The binder covers a surface made of two neighbouring parts: an acidic loop with its flanking strands, and a helical stretch bearing hydrophobic side chains and an arginine. The target is a dinitrogenase iron-molybdenum cofactor biosynthesis domain-containing protein from Spirochaetales, and the binder is an antibody Fv.

Target sequence: MADKEKTVESSPSKYRVAVASTDGESVNIHYGKSNLFYIYYVDDETGYDLVEKRSVTPVCQDGSHVKSDMEESVKQFKDCKYVVASRIGAGALQALTSSGIISMELPGSIDDAILKVWKYNRVQGLFSNLQSE

Starting design: VH: QVQLQQSGAELVKPGASVKISCKASGYISTRAIFNWVKQRPGKGLEWIGQISLKTGSTNYNGKFKGKATLTADKSSSTAYMQFSSLTSEDSAVYFCARSNFLDPHVLYYWGQGTTLTVSS VL: DIQMTQTTSSLSASLGDRVSISCRASQDIENELNWYQQKPDGTVKLLIHYTKLLASGVPSRFSGSGFGTDYSLTITNLEQEDIATYFCQQSYSSTVTFGAGTKLEIK

Predicted structure:
């Protein structure tokens, strides 16, 4: 239990990033409105590759959503460390965070978004290992 | 798991050209970048340049521009370095090494090295 | 080009010792500092990237520190397999440069 954060200090990271996208090129859609997520596998040593196009049911199909629907929606991404969309509402943010998933609003190209996620993840590794500098 | 296998040792005369290969095996990302590093005895390591497997884009150390030419064959996951106008200063061990698009100047995997001897 | 200086060319130490190897950059490289190990048979591997991050499979007795222009590699509980030459390298510039190396010997 007490050692969950220790794994960040010594190894290259391998993780999945789910990206909300309508075209597979850009981060261009709100988390709750997307029916399609592009799942990337990121490995510090080898780079990143698309590994899955995941169809999902949008939470905000007709402008309504409840807390339990949002909680069920985020379970679709439990294999992902990060979720990226152009916009992420407060309810989605809450549900993703509660599931241990880091969400980011990164509109623009998917390649730029993945690079930003990677830079963030690398710096997080340093903070886990930093002493009094 | 990822392995880089380089072509064998070369013995050549001054003024000649040589082409050294580096074949990647194991998991091969489309975003891999091949780097080349020169090591002369007692002189340490000199980075020659890199080539993207996906795009064919190159970046050279200015010291080696015009001397080394980097190419790659995506279908065989093989990078090549060709030298021209060889001199005794080019006698060295040459390593290939892999980086990637996210961190293009960190050399995560290394080949075994290829010894080049330029002798009259 | 960014010059990387390893002022110590060789070190002698005993098994179980703690040793540190220094590396200085000619300018601030913002933690883009990496360490490589070259064994006597000539094989090279990455030990540490981004100052402190261990590469896959590298034992935790290796550690890195530093910032700005001054960096170091520390090896604790020195083992026979640690006989090697250690190179620092900056990845800040589009032109990669290495330190001259520090040869570690076990006495």
């Amino acid at each position: 239990m007490a050692d969950k954060e220790k794994t960040v200090e010594s190894s290259p990271s391998k993780y999945r990033v789910a990206v909300a996208s309508t075209d597979g090129e850009s981060v261009n859609i709100h988390y709750g409105k997307s029916n399609l997520f592009y799942i990337y596998y990121v490995d510090d040593e080898t780079g990143y590759d698309l590994v899955e196009k995941r169809s999902v049911t949008p939470v905000c199909q007709d402008g309504s959503h409840v807390k339990s629907d949002m909680e069920e929606s985020v379970k679709q991404f439990k294999d992902c460390k990060y979720v990226v969309a152009s916009r992420i509402g407060a309810g989605a943010l809450q549900a993703l965070t509660s599931s241990g998933i880091i969400s980011m609003e990164l509109p623009g190209s998917i390649d730029d978004a993945i690079l930003k996620v990677w830079k963030y993840n690398r710096v997080q590794g340093l903070f886990s290992n930093l002493q009094s500098e | 798991q990822v392995q880089l296998q380089q072509s064998g040792a070369e013995l050549v005369k001054p003024g000649a050209s040589v082409k050294i290969s580096c074949k990647a095996s194991g998991y091969i990302s489309t975003r891999a970048i091949f780097n080349w590093v020169k090591q002369r005895p007692g002189k340490g390591l000199e980075w020659i340049g890199q080539i993207s497997l996906k795009t064919g884009s190159t970046n050279y150390n200015g010291k080696f521009k015009g001397k080394a030419t980097l190419t790659a064959d995506k279908s065989s996951s093989t990078a090549y370095m060709q030298f021209s106008s060889l001199t005794s200063e080019d006698s060295a061990v040459y390593f290939c090494a892999r980086s990637n698009f996210l961190d293009p100047h960190v050399l995560y995997y290394w080949g075994q090295g290829t010894t080049l001897t330029v002798s009259s | 080009d960014i010059q990387m200086t390893q002022t110590t060319s060789s070190l002698s130490a005993s098994l179980g010792d703690r040793v540190s190897i220094s590396c200085r950059a000619s300018q601030d490289i913002e933690n883009e500092l990496n360490w490589y190990q070259q064994k006597p048979d000539g094989t090279v591997k990455l030990l540490i990237h981004y100052t402190k991050l261990l590469a896959s499979g590298v034992p935790s007795r290796f550690s890195g520190s530093g910032f700005g222009t001054d960096y170091s590699l520390t090896i604790t509980n020195l083992e026979q397999e640690d006989i090697a030459t250690y190179f620092c390298q900056q990845s800040y510039s589009s032109t990669v440069t290495f330190g001259a190396g520090t040869k570690l010997e076990i006495k």

The prefixes H: and L: mark the binder's heavy and light chains, and unprefixed residues belong to the target. Numbering runs sequentially along each chain. Every structure and binding outcome here is computed rather than measured.

## Trial 1: H:Ile28Thr + L:Asn31Phe

Neither H:Ile28 in CDR-H1 nor L:Asn31 in CDR-L1 touches the target consistently. By the model's reckoning, the variant is a stronger binder than the starting design, and it becomes the current lead.

L:Phe31 packs against Leu126, and L:Lys52 now reaches Asn129, while H:Thr28 makes no lasting contact. Covering a leucine with an aromatic ring plausibly helps, though the mutations are not tested separately.

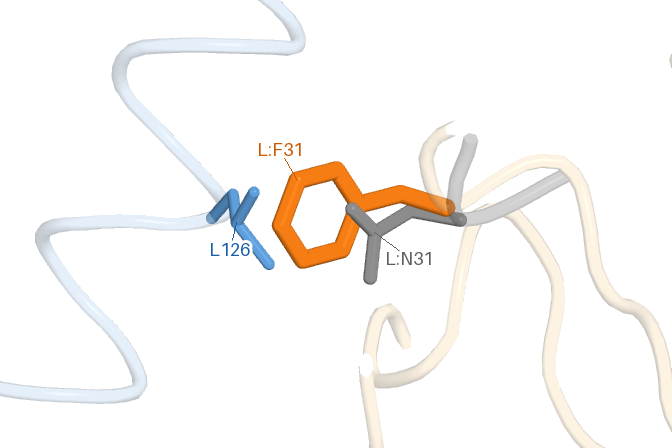
L:Asn31Phe beside Leu126, with the old side chain gray, the new one orange and the target blue. Each close-up shows one of several predicted models, with close polar atoms joined by dashes; the text counts only contacts that most of the models share.

## Trial 2: H:Arg31Gly + H:Asn100Gly

H:Arg31 lies against Tyr48, hydrogen-bonds to it and forms a salt bridge with Asp111. H:Asn100, in CDR-H3, hydrogen-bonds to the backbone of Asp44 and Glu45 and rests on Thr46 and Gly47. With both mutations, the binder is predicted to hold the target far less firmly, so the current lead stays.

Of these contacts, only a glancing one between H:Gly100 and Glu45 remains. Besides removing side chains, the glycines may loosen both loops.

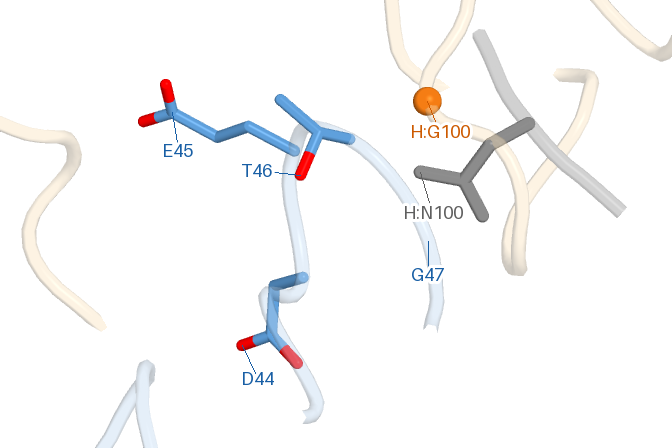
H:Asn100Gly with Asp44, Glu45, Thr46 and Gly47.

## Trial 3: H:Tyr109Phe + L:Lys52Ala

H:Tyr109 in CDR-H3 touches Glu45 and Thr46, hydrogen-bonding to the former. L:Lys52 in CDR-L2 lies along Leu126, Asn129 and Leu130. Swapping in this pair is predicted to leave a stronger binder, and both mutations are carried forward.

H:Phe109 keeps the packing without the hydrogen bond, which therefore seems dispensable. L:Ala52 makes a backbone hydrogen bond with Asn129, while L:Phe31 gains Phe127 and L:Thr51 gains Leu126. The smaller residue may let the light chain settle closer to the helix.

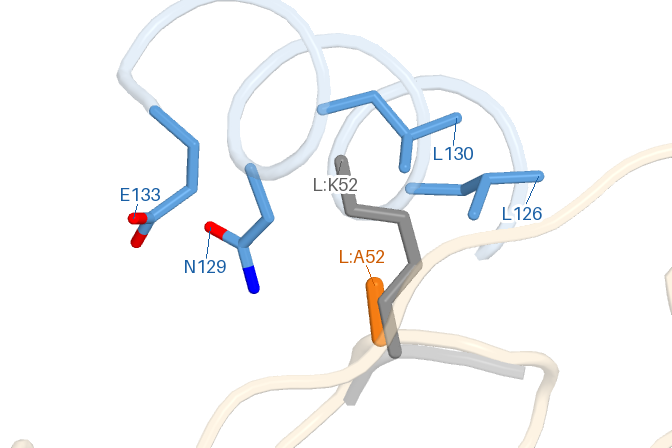
L:Lys52Ala with Leu126, Asn129, Leu130 and Glu133.

## Trial 4: H:Asp103Glu + L:Glu32Asp

H:Asp103 in CDR-H3 and L:Glu32 in CDR-L1 both form salt bridges with Arg122, and the aspartate also touches Trp118. Given this exchange, the variant is expected to fall short of the current lead and is dropped.

All these contacts survive, so they do not explain the loss. The altered side-chain lengths may strain the geometry.

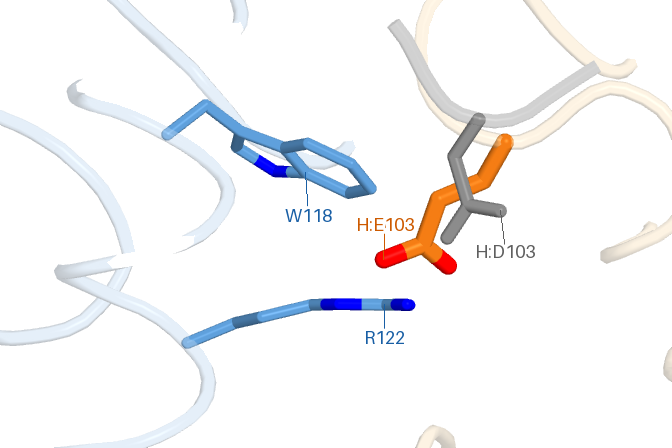
H:Asp103Glu with Trp118 and Arg122.

## Trial 5: H:Leu102Phe + L:Glu32Ile

H:Leu102 in CDR-H3 sits between strand and helix, against Gly47, Tyr48, Leu115 and Trp118. L:Glu32 pairs with Arg122. The computed verdict is reduced binding, and the current lead stands.

H:Phe102 adds Val42 and Ile114 to the leucine's partners, but L:Ile32 loses the salt bridge, and light-chain contacts with Asp44, Val123 and Phe127 disappear. Those losses may outweigh the extra packing.

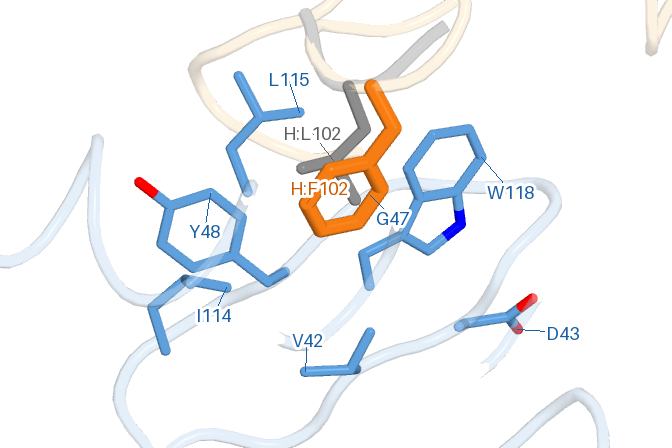
H:Leu102Phe among Val42, Tyr48, Ile114, Leu115 and Trp118.

## Trial 6: H:Ser29Glu + H:Leu102Phe

The same leucine replacement now accompanies a mutation of H:Ser29 in CDR-H1, which only grazes Asp49. By the model's reckoning, this variant binds about as well as the current lead, which is retained.

H:Phe102 packs as before, and H:Glu29 sits near the like-charged Asp49. Phenylalanine thus seems tolerable, pointing to L:Glu32Ile as the previous trial's likelier liability, although repulsion here could mask a packing gain.

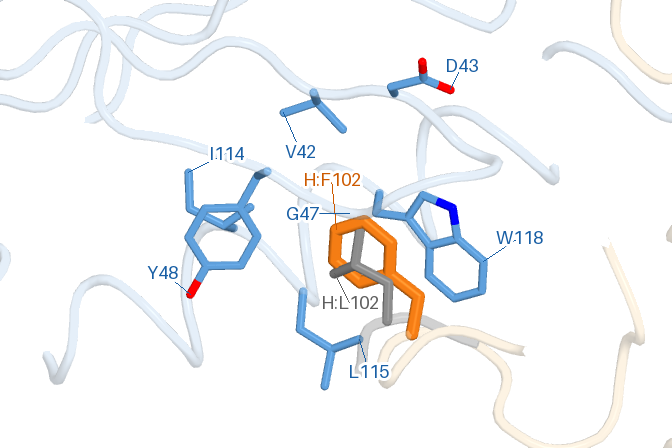
H:Leu102Phe with surrounding residues including Gly47, Tyr48, Leu115 and Trp118.

## Trial 7: H:Leu102Val

Here the leucine spanning Gly47, Tyr48, Leu115 and Trp118 changes alone. With valine, the modelled binder holds the target far less firmly, so leucine stays.

H:Val102 reaches only Tyr48 and Trp118. The H:Asp103 bridge to Arg122 and the L:Phe31 contact with Phe127 also vanish. The shorter, beta-branched side chain probably underfills the site and unsettles its neighbours.

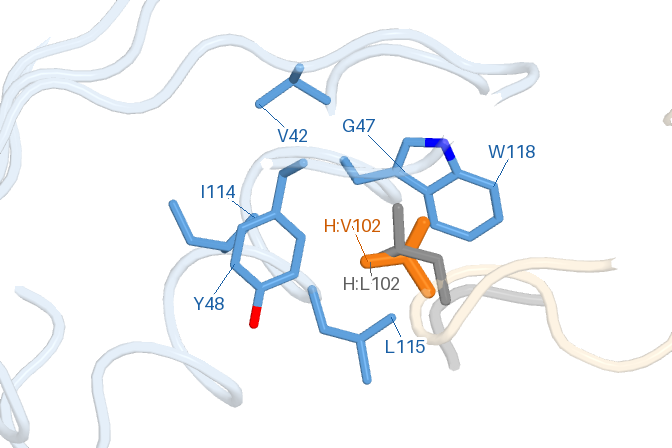
H:Leu102Val with Gly47, Tyr48, Leu115 and Trp118.

## Trial 8: H:Ile33Tyr

H:Ile33 in CDR-H1 has no persistent contact with the target. Swapping in tyrosine is predicted to strengthen binding, and this variant becomes the current lead.

The tyrosine has no persistent contact either, so direct interactions do not explain the gain. It might support the shape of the binding loops.

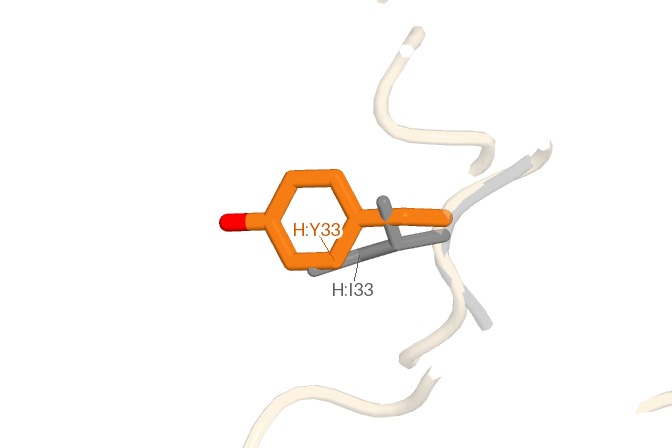
H:Ile33Tyr, with no target residue near enough to draw.

## Trial 9: H:Asn100Val + L:Ala55Glu

H:Asn100 hydrogen-bonds to the acidic loop's backbone, while L:Ala55 in CDR-L2 just brushes Glu45. Given these mutations, the variant is expected to fall far short of the current lead and is set aside.

H:Val100 still touches Thr46 and Gly47, but its side chain cannot hydrogen-bond, and L:Glu55 brings negative charge near Glu45. H:Tyr27 loses its packing and H:Asp103 its salt bridge. Both lost bonds and repulsion probably contribute.

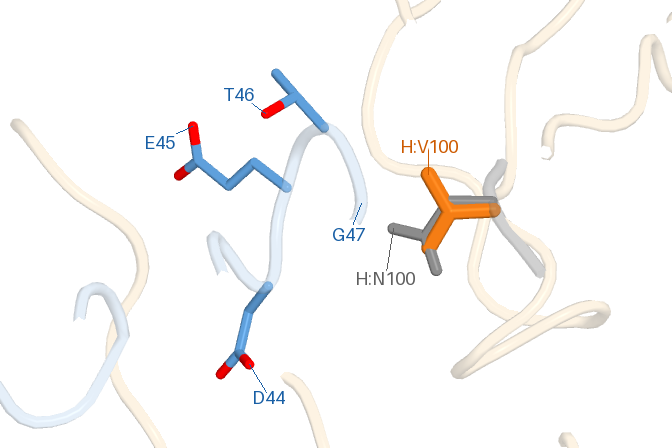
H:Asn100Val beside Asp44, Glu45, Thr46 and Gly47.

## Trial 10: L:Tyr50Asp + L:Ala55Arg

L:Tyr50 in CDR-L2 covers Arg122, Val123 and Leu126, and L:Ala55 lies at the edge of Glu45. The predicted verdict is reduced binding, so neither mutation is kept.

Salt bridges form from L:Asp50 to Arg122 and from L:Arg55 to Glu45. However, the tyrosine's packing goes, L:Phe31 leaves Leu126 and H:Leu102 leaves Leu115. Charges must shed water to pair, so the bridges may not repay the lost hydrophobic cover.

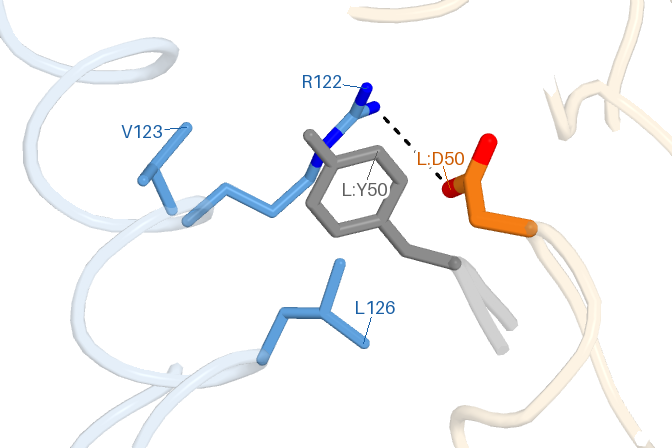
L:Tyr50Asp with Arg122, Val123 and Leu126.

## Trial 11: L:Ala52Phe + L:Ser56Lys

Both CDR-L2 residues make backbone hydrogen bonds, L:Ala52 with Asn129 and L:Ser56 with Glu45. The model rates the variant a weaker binder than the current lead, which remains.

Both bonds are lost. L:Phe52 meets Leu126 while L:Phe31 and L:Thr51 lose it, suggesting crowding. L:Lys56 touches Glu45 but approaches Lys14, which may repel it.

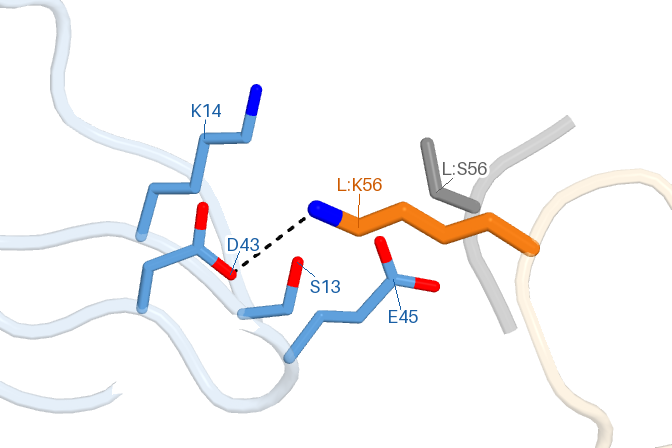
L:Ser56Lys with Ser13, Lys14, Asp43 and Glu45.

## Trial 12: H:Asp103Ser

H:Asp103 leans on Trp118 and pairs with Arg122. With serine, the binder is predicted to hold the target about as firmly, and the current lead is unchanged.

H:Ser103 keeps the Trp118 contact without the salt bridge. That bridge seems to add little, perhaps because L:Glu32 already partners Arg122.

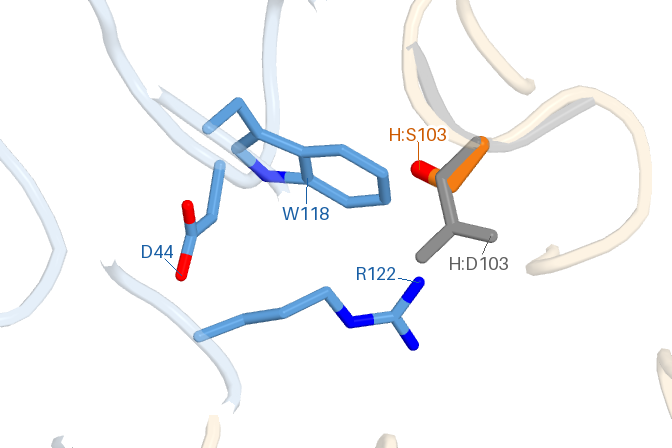
H:Asp103Ser with Asp44, Trp118 and Arg122.

## Trial 13: H:Asn100Gln + H:Tyr108Lys

H:Asn100 bonds to the backbone of Asp44 and Glu45. H:Tyr108, also in CDR-H3, packs against both and bonds to Asp44's backbone. Swapping in this pair is expected to weaken binding, and it is not adopted.

H:Lys108 keeps its backbone bond and adds a salt bridge with Asp44, but H:Gln100 loses the bond to Glue45, and H:Leu102 slips off Gly47. The longer amide may fit poorly, though losing the tyrosine ring could also matter.

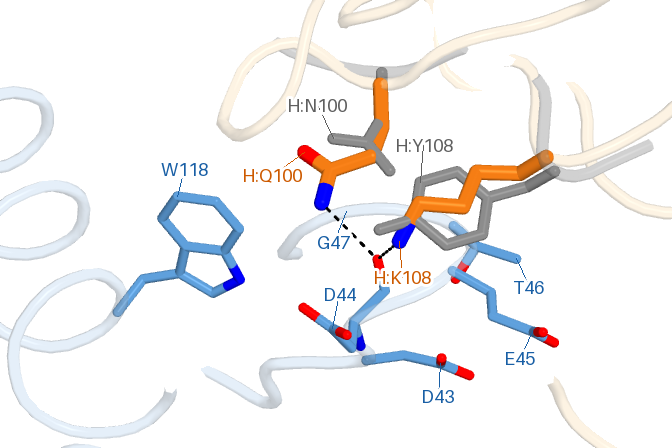
H:Asn100Gln + H:Tyr108Lys with Asp43 through Gly47 and Trp118.

## Trial 14: H:Arg31Tyr + L:Tyr50Met

H:Arg31 rests on Tyr48 and bonds to its backbone, while L:Tyr50 spans Arg122, Val123 and Leu126. Given these mutations, the variant is expected to bind far more weakly than the current lead and is discarded.

H:Tyr31 touches Tyr48 without the bond, L:Met50 retains only Arg122, and L:Thr51 loses Leu126. The cost probably comes from both strand and helix, in unknown shares.

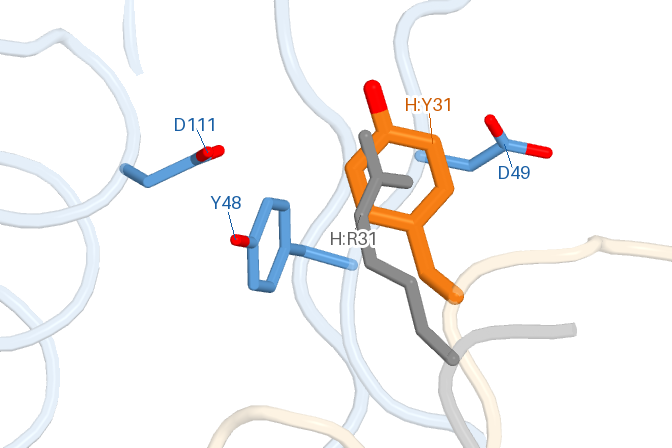
H:Arg31Tyr with Tyr48, Asp49 and Asp111.

The best design comes from trial 8 and carries H:Ile28Thr + H:Ile33Tyr + H:Tyr109Phe + L:Asn31Phe + L:Lys52Ala. It is predicted to bind far better than the start, with a confidently modelled interface.

Final design: VH: QVQLQQSGAELVKPGASVKISCKASGYTSTRAYFNWVKQRPGKGLEWIGQISLKTGSTNYNGKFKGKATLTADKSSSTAYMQFSSLTSEDSAVYFCARSNFLDPHVLYFWGQGTTLTVSS VL: DIQMTQTTSSLSASLGDRVSISCRASQDIEFELNWYQQKPDGTVKLLIHYTALLASGVPSRFSGSGFGTDYSLTITNLEQEDIATYFCQQSYSSTVTFGAGTKLEIK

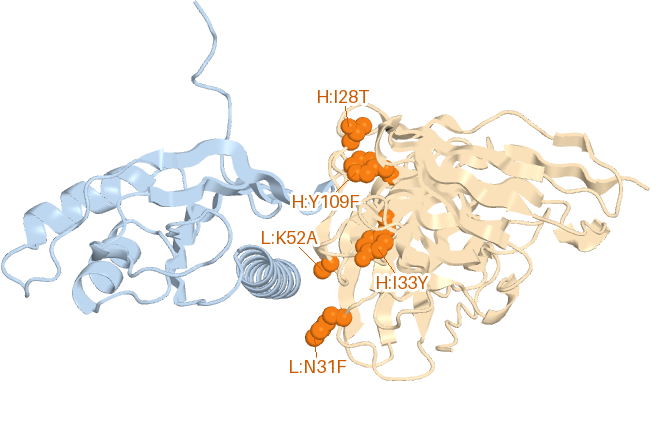
The final complex, with the target pale blue, the binder pale orange and the mutated side chains as orange spheres.

Against this target, the predictions favor a hydrophobic side chain at H:102 large enough to span Gly47, Tyr48, Leu115 and Trp118: leucine or perhaps phenylalanine, rather than valine. Along the acidic loop and strand, they favor backbone hydrogen bonding by H:Asn100, H:Arg31, H:Tyr108 and L:Ser56. Over the helix, they favor aromatic rings at L:31 and L:50, a small residue at L:52, and glutamate at L:32 facing Arg122. Most of these preferences are inferred from paired mutations. Single mutations support tyrosine at H:33 and suggest that H:103 needs no charge.

The predictions argue against crowding Leu126, placing like charges beside Glu45 or Lys14, and trading aromatic packing or backbone hydrogen bonds for extra salt bridges.